# Mutating a minibinder against excinuclease ABC subunit C

The site on excinuclease ABC subunit C from Bradyrhizobium posed a problem of mixed chemistry. Phenylalanines and leucines from its strands and helices lay among acidic and basic side chains, so a binder had to cover nonpolar surface while accommodating charges of both signs.

Target sequence: MSFFVYILASKRNGTLYIGVTNDLARRVGEHKAKLIPGFTRQYDVTLLVNFETFESVLEARSREHSLKRWRRAWKFKLIEDLNPDWRDLTDELNALAT

Starting binder, a helical design of 81 residues: DEKADKELRKLTRKLRRYIRSSSRSSRDSKEARKLRIAFRAFTYRKRKKILKELKKYEKENGGKLQLKDLRRVLREFFKRQ

Predicted starting complex, target first:
């Protein structure tokens, strides 16, 4: 079973949200459908701009905790390492599942 | 962990630059994006191994990586899953 630490954004250089899940495609779909009350619904934070995969929920939660403490500029650089255009990765993620 | 994470990010940024500079068409750009997302699907330990292998190809290519090198390495690691 895989665990994912993901970053949602409202736009390039926008508001960020960091979460953990064992079903990334479903969780991103729930955020986009406004099914999760709170921060991401209120601020329209729905673009999947980065994710990392782990075999252990403990590793994933440790990474999530660490990233939440990172400076905003460091999170931007992390996103841009593999996603310099801040593309929504949702469609490509779903294509990998097939 | 912090030092290893910094090294992994440094290698990842170098990979991004090589793919960007070698991508000349919209088809190559789509392929590069698909390969980047596939790289994210590997666990941290596997990603570290992949980057070490890509660094080896970079040395053999005079400090450059090509899209075909990334494709070959990722397919080999995908087969092992």
């Amino acid at each position: 079973m895989s665990f994912f630490v993901y970053i949602l954004a409202s736009k390039r250089n926008g508001t960020l949200y960091i979460g953990v899940t064992n079903d990334l495609a479903r969780r991103v779909g729930e955020h986009k459908a406004k099914l999760i009350p709170g921060f991401t619904r209120q601020y329209d934070v729905t673009l999947l701009v980065n994710f990392e995969t782990f075999e252990s929920v403990l590793e994933a939660r440790s990474r999530e905790h660490s990233l939440k403490r990172w400076r905003r500029a460091w999170k931007f650089k992390l996103i841009e390492d593999l996603n310099p255009d801040w593309r929504d990765l949702t469609d490509e993620l779903n294509a990998l599942a097939t | 962990d912090e030092k290893a994470d910094k090294e992994l990010r440094k290698l990842t940024r170098k990979l991004r630059r090589y793919i960007r500079s070698s991508s000349r068409s919209s088809r190559d750009s789509k392929e590069a994006r698909k390969l980047r997302i596939a790289f994210r699907a590997f666990t941290y330990r596997k990603r570290k191994k992949i980057l070490k292998e890509l660094k080896k190809y970079e040395k053999e290519n005079g400090g450059k990586l090509q899209l075909k090198d990334l494709r070959r390495v990722l397919r080999e690691f995908f087969k092992r899953q």

All structures and changes in binding came from computation, not measurement.

At the start, binder helix 2 laid I37 and R40 against target F51 and L89. Helix 1 ran past target R63, W70, D81 and L82, while a loop and the beginning of helix 3 met target E52 to E55. Each round mutated the best design so far, and only improvements were carried forward. Mutated positions always refer to the binder.

## Round 1

R to A at position 40, with Y to F at position 44, loosened the predicted grip on the target. In helix 2, R40 had packed against target F51, L82 and L89 and formed hydrogen bonds with N50 and, through the backbone, T53. Binder Y44 in helix 3 had rested on target F54. The variant could not be placed reliably. Losing the long arginine side chain seemed more drastic than losing a hydroxyl, but the effects were not separated.

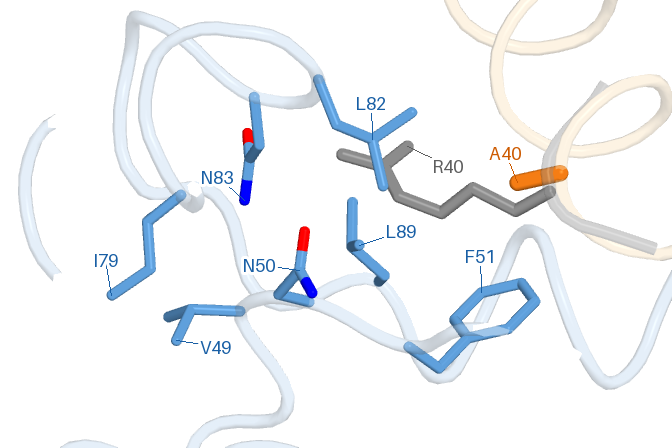
R to A at position 40 near target N50, F51, L82 and L89, with the old side chain gray, the new one orange and target residues blue. In every panel, a dashed line is a polar contact in that particular model; the text follows the consensus of the predictions, so the two can differ.

## Round 2

Incorporating R to G at position 45 reduced the predicted affinity. This helix 3 arginine had formed salt bridges with target E55 and E59, and no dependable pose emerged without it. Glycine offered no countercharge to that acidic patch and may also have destabilized the helix.

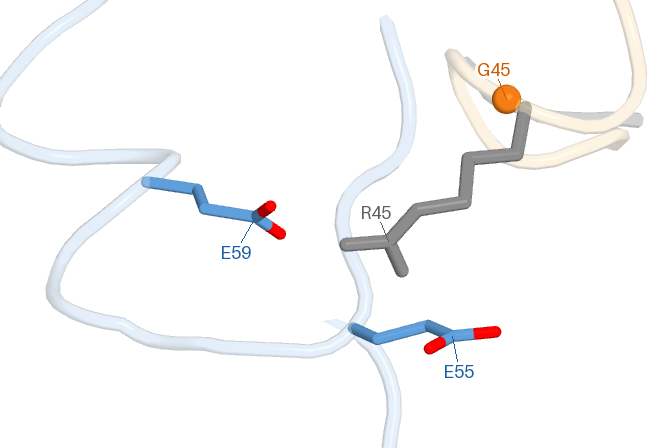
R to G at position 45, with target E55 and E59.

## Round 3

For D to H at position 5, binding was computed to weaken. D5 in helix 1 had made a salt bridge with target R63. The variant's placement was uncertain, but a bulkier, mostly neutral histidine probably could not replace that charge pairing.

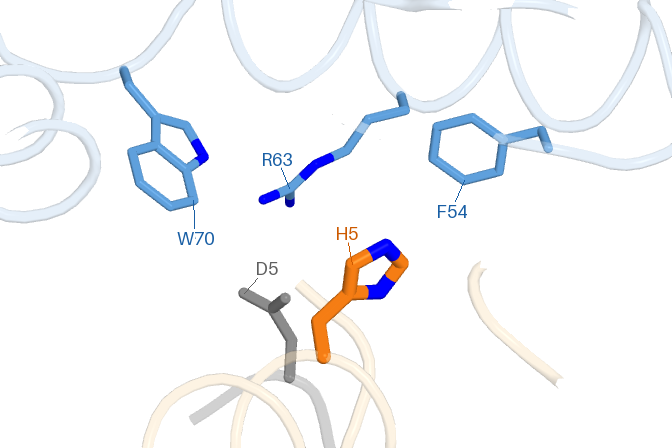
D to H at position 5, with target F54, R63 and W70.

## Round 4

With R to T at position 33 and R to L at position 36, the modelled grip neither tightened nor loosened. In helix 2, R33 had paired with target E92 while lying against the like-charged R87. Threonine simply packed against E92, so a lost attraction may have offset a relieved repulsion. Leucine at position 36 only grazed target L82, where arginine had packed, and binder R9 lost contact with target W70.

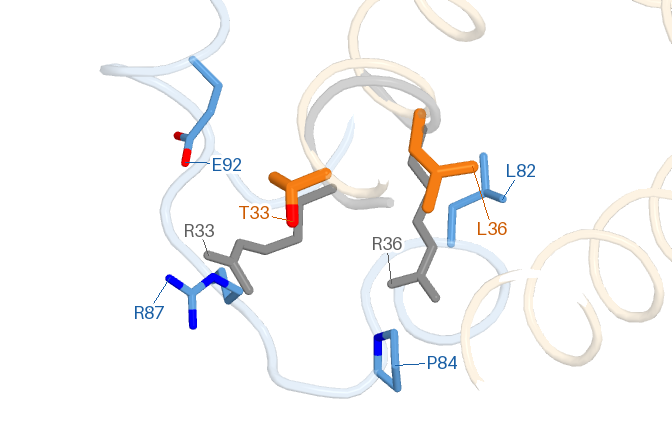
R to T at position 33 and R to L at position 36, with target L82, P84, R87 and E92.

## Round 5

Introducing D to Q at position 5 lowered the expected affinity, leaving the starting design in place. Glutamine can form hydrogen bonds but cannot reproduce the salt bridge to target R63, and the variant had no well-defined pose. Together with the histidine result, this suggested that the negative charge mattered.

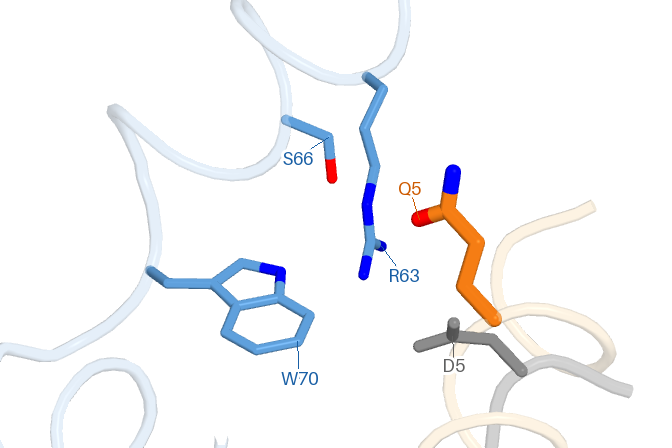
D to Q at position 5, laid onto the earlier design's pose, with target R63, S66 and W70.

## Round 6

For A to M at position 41, predicted binding improved, and the variant became the best design so far. The helix 2 alanine had scarcely reached target F51, T53 and L96, whereas methionine packed against F4 and F51. Its long, flexible, nonpolar side chain probably filled space beside these aromatic rings. Elsewhere, binder R9 gained a salt bridge to target D81, and binder R33 gained packing against target E92.

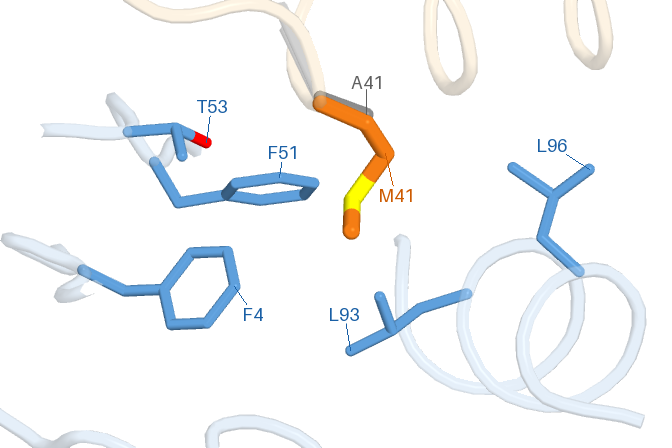
A to M at position 41, with target F4, F51, T53, L93 and L96.

## Round 7

I to V at position 19 left the computed grip about the same and was not retained. Neither side chain at this helix 1 position touched the target consistently, which probably explained the tolerance. Binder L15 gained packing on target L82 and binder R40 a hydrogen bond to target N50, while binder R16 lost its hydrogen bond to the target D81 backbone.

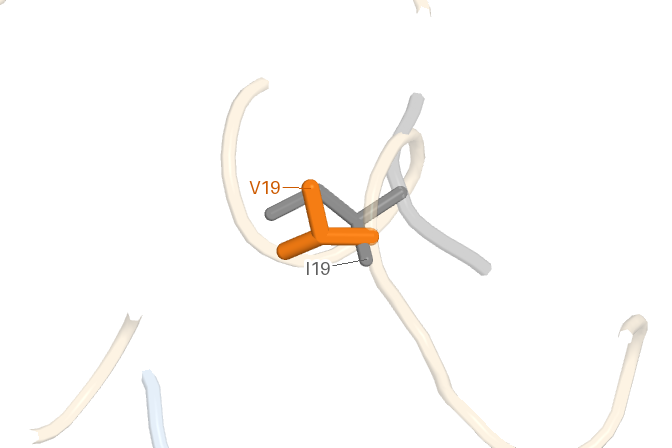
I to V at position 19, with no target residue near enough to draw.

## Round 8

Incorporating R to A at position 36 and I to V at position 37 boosted the predicted affinity, and both helix 2 mutations were kept. R36 had by now only brushed target L82 and P84, and alanine still brushed L82. Valine preserved the packing against target F51, L89 and E92, though not L96.

Binder R40 gained a hydrogen bond to target N50, while binder T12 lost packing on target D81, and binder R16 and Y44 lost hydrogen bonds to the target backbone. Smaller side chains may have let the helix settle differently, but the contacts did not clearly explain the gain.

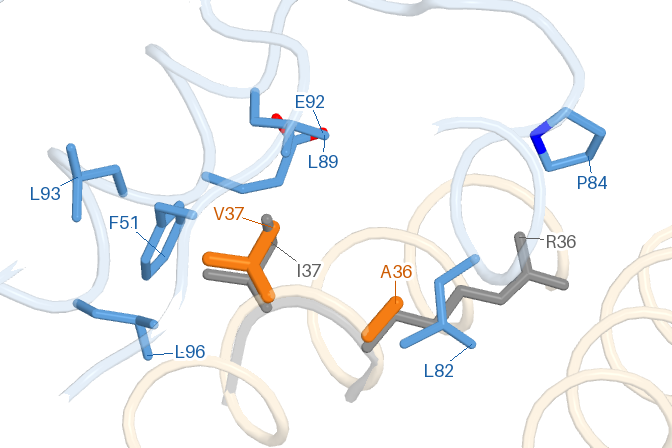
R to A at position 36 and I to V at position 37, with target F51, L82, L89, E92 and L96.

## Round 9

For R to Y at position 40 with M to I at position 41, computed binding fell far below that of the best design so far. R40 had bonded to target N50 and T53 and lain across F51, L82 and L89, while binder M41 had reached target F4 and F51. No trustworthy pose remained. A rigid ring and a branched side chain may have fitted poorly where flexible ones had been, though either could have dominated the loss.

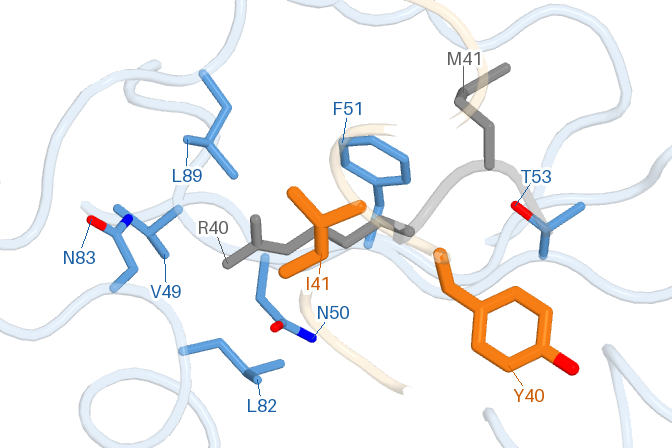
R to Y at position 40 and M to I at position 41, with target N50, F51, T53, L82 and L89.

## Round 10

L to M at position 15 greatly tightened the predicted grip and was carried forward. Both side chains made only glancing contact from helix 1 to target L82, so local contacts did not explain so large a gain. Farther along the helix, binder D5 gained hydrogen bonds to target S66 and W70, and binder L8 packed against target R63. Binder R13 lost its salt bridge to target D81, and binder R16 and F39 lost packing on target P84 and L82, respectively. The pattern suggested a shift in how helix 1 was seated.

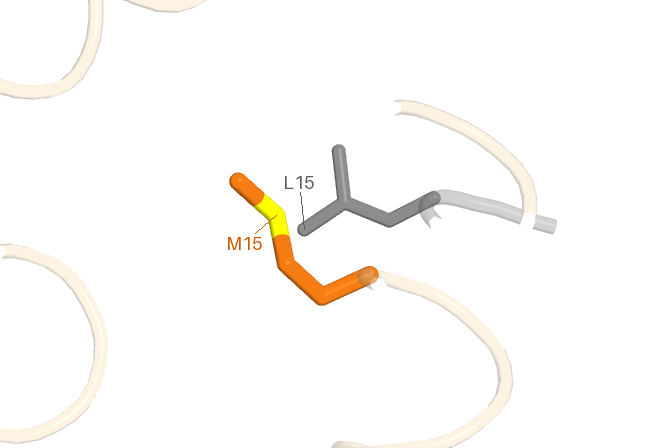
L to M at position 15, with the old binder laid onto the new pose and no target residue near enough to draw.

## Round 11

Introducing R to A at position 16 did not appreciably alter the expected affinity, and arginine stayed. R16 in helix 1 had packed against target D81 and formed a salt bridge with it, whereas alanine hardly reached D81 or L82. Binder A38 and M41 also lost packing on target L96. The salt bridge apparently contributed little, as is common where water competes for the charges.

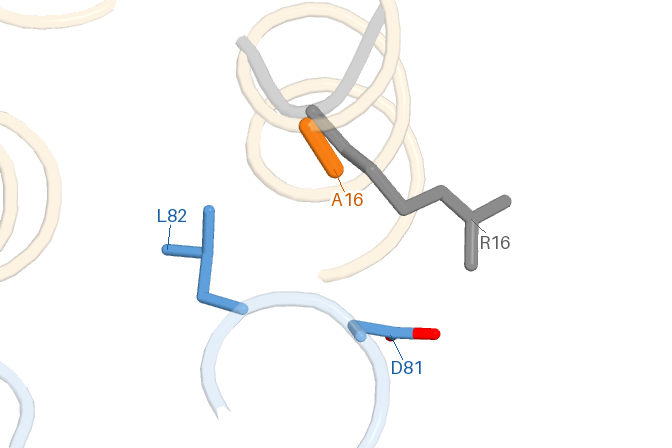
R to A at position 16, with target D81 and L82.

## Round 12

For R to N at position 33, predicted binding was essentially unchanged, and the mutation was dropped. Asparagine still lay against target R87, without the like-charge proximity but also without the salt bridge to target E92. As with threonine, the electrostatic changes may have cancelled.

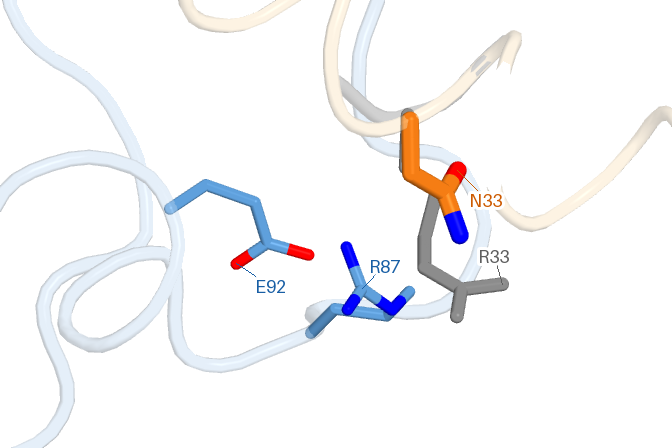
R to N at position 33, with target R87 and E92.

## Round 13

L to R at position 8, with F to W at position 39, tightened the modelled grip and gave a new best design so far. L8 in helix 1 had packed against target F54 and R63. Arginine kept only the R63 contact and brought like charges together. In helix 2, tryptophan skimmed target L82 just as phenylalanine had.

Binder R16 gained packing on target L82 and a hydrogen bond to the D81 backbone. Binder D5 lost its hydrogen bonds to target S66 and W70, and binder T12 its packing on target D81. These mixed changes neither explained the improvement nor singled out either mutation.

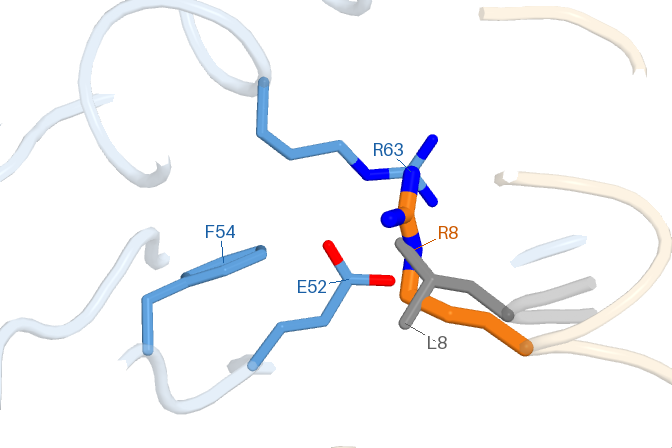
L to R at position 8, with target E52, F54 and R63.

## Round 14

Incorporating F to L at position 42 reduced the computed affinity, so phenylalanine remained. Either side chain at this loop position made only marginal contact with target T53, leaving the loss unexplained by the interface. The ring may have supported the binder's own loop structure.

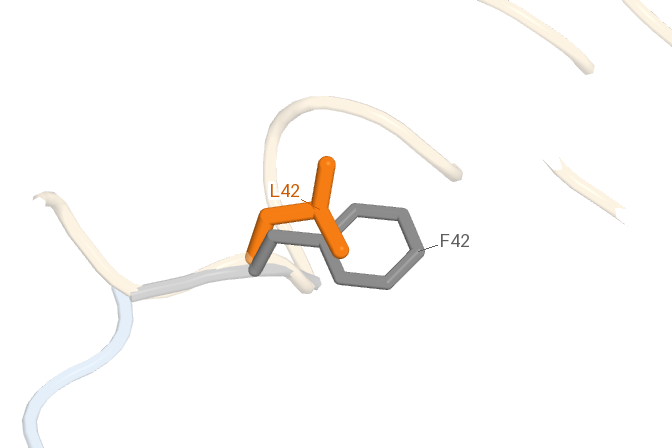
F to L at position 42, with no target residue within drawing range.

## Round 15

For S to R at position 23 with R to G at position 27, predicted binding roughly matched the best design so far, and neither was kept. Position 23 in a loop and position 27 in helix 2 had no persistent target contact before or after, so moving a positive charge between them probably mattered little.

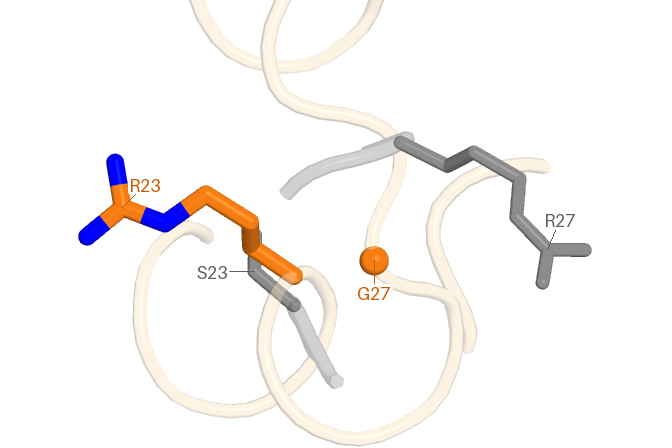
S to R at position 23 and R to G at position 27, with no target residue near enough to draw.

## Round 16

R to L at position 8, with R to Q at position 40, loosened the predicted grip, and both were discarded. The restored leucine only grazed target E52 and R63, where arginine had packed against R63. Glutamine kept the hydrogen bonds to target N50 and T53, added one to the F51 backbone and still packed on F51 and L82. It no longer reached target L89, however, and binder A36 lost its packing on target L82. Arginine's reach may have mattered beyond hydrogen bonding, although the reversion at position 8 could also have caused the loss.

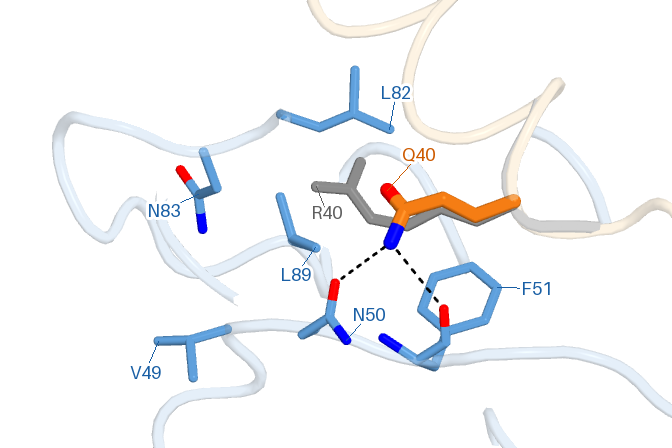
R to Q at position 40, with target N50, F51, L82 and L89.

## Round 17

Introducing T to Q at position 43 sharply reduced the expected affinity, and threonine was retained. From the loop between helices 2 and 3, T43 had nestled against target T53, F54 and E55. Glutamine kept only a faint contact with T53. The compact, branched threonine probably suited a close approach that a longer polar side chain could not maintain.

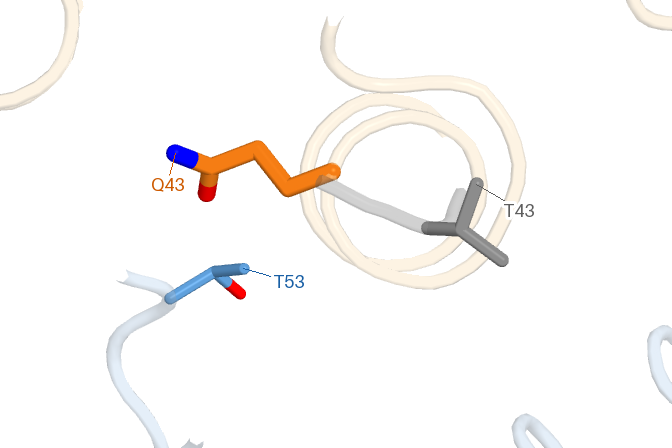
T to Q at position 43 beside target T53, with the old binder laid onto the new pose.

## Round 18

For R to A at position 16, now in a design carrying R8 and W39, computed binding was again about the same, and arginine stayed. R16 had held target D81 through a salt bridge and a hydrogen bond to its backbone, and had packed on L82. Alanine merely brushed both, while binder F78 gained packing on target L96. The repeat supported the inference that the arginine's contacts were dispensable.

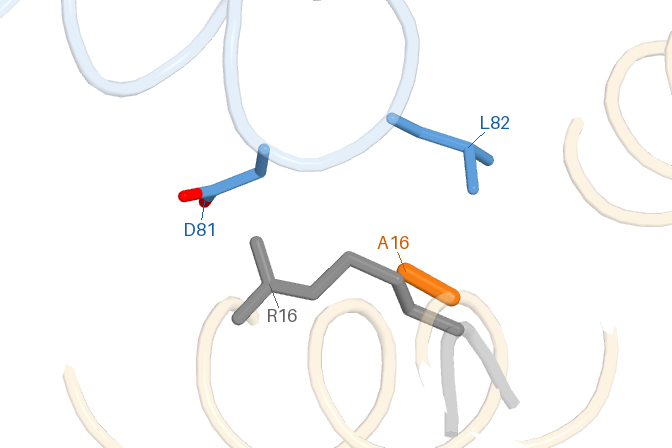
R to A at position 16, beside target D81 and L82.

## Round 19

D to N at position 1 neither tightened nor loosened the predicted grip and was not adopted. The terminal aspartate had lightly touched target S66, and asparagine made no lasting contact. A charge at this fringe of the interface appeared unimportant.

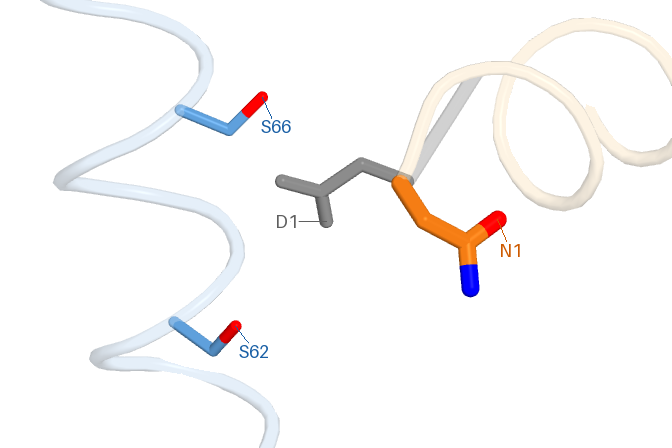
D to N at position 1, with target S62 and S66.

## The final design and the target's preferences

The best design overall emerged from round 13: DEKADKERRKLTRKMRRYIRSSSRSSRDSKEARKLAVAWRMFTYRKRKKILKELKKYEKENGGKLQLKDLRRVLREFFKRQ

It carried L to R at position 8, L to M at position 15, R to A at position 36, I to V at position 37, F to W at position 39 and A to M at position 41. Its predicted binding was far better than that of the starting design, and its interface was modelled with confidence.

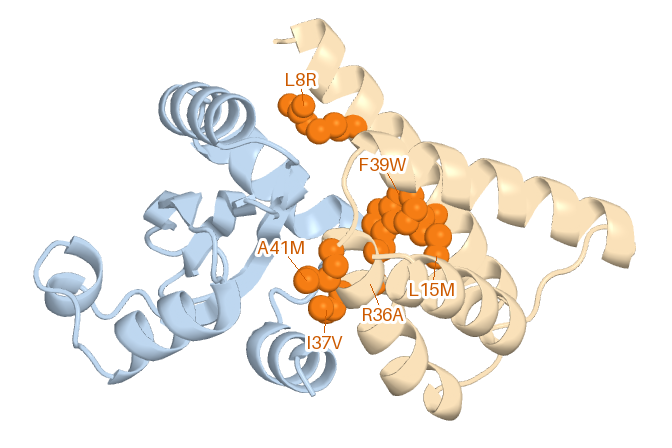
The final complex, with the target pale blue, the binder pale orange and side chains that differ from the start as orange spheres.

The predictions favored a binder that covered the nonpolar patch around target F4, F51 and L89. That meant a long, flexible methionine at position 41 and, as a pair, small nonpolar residues at positions 36 and 37. They also favored arginine at position 40, which combined packing with a hydrogen bond to target N50. Every replacement there fared worse, though none was tested alone. Around this core, the preferred binder residues were a compact threonine at position 43 against target T53 to E55, an acid at position 5 facing target R63, and arginine at position 45 facing target E55.

Binder M15, F42 and the combination of R8 with W39 were also favored, for reasons their direct contacts did not reveal. Positions 1, 16, 19, 23, 27 and 33 tolerated the mutations tried but gained nothing from them. The changes to avoid, according to the predictions, were neutralizing position 5 or 45, replacing R40, shrinking F42 to leucine and putting a longer polar side chain at position 43.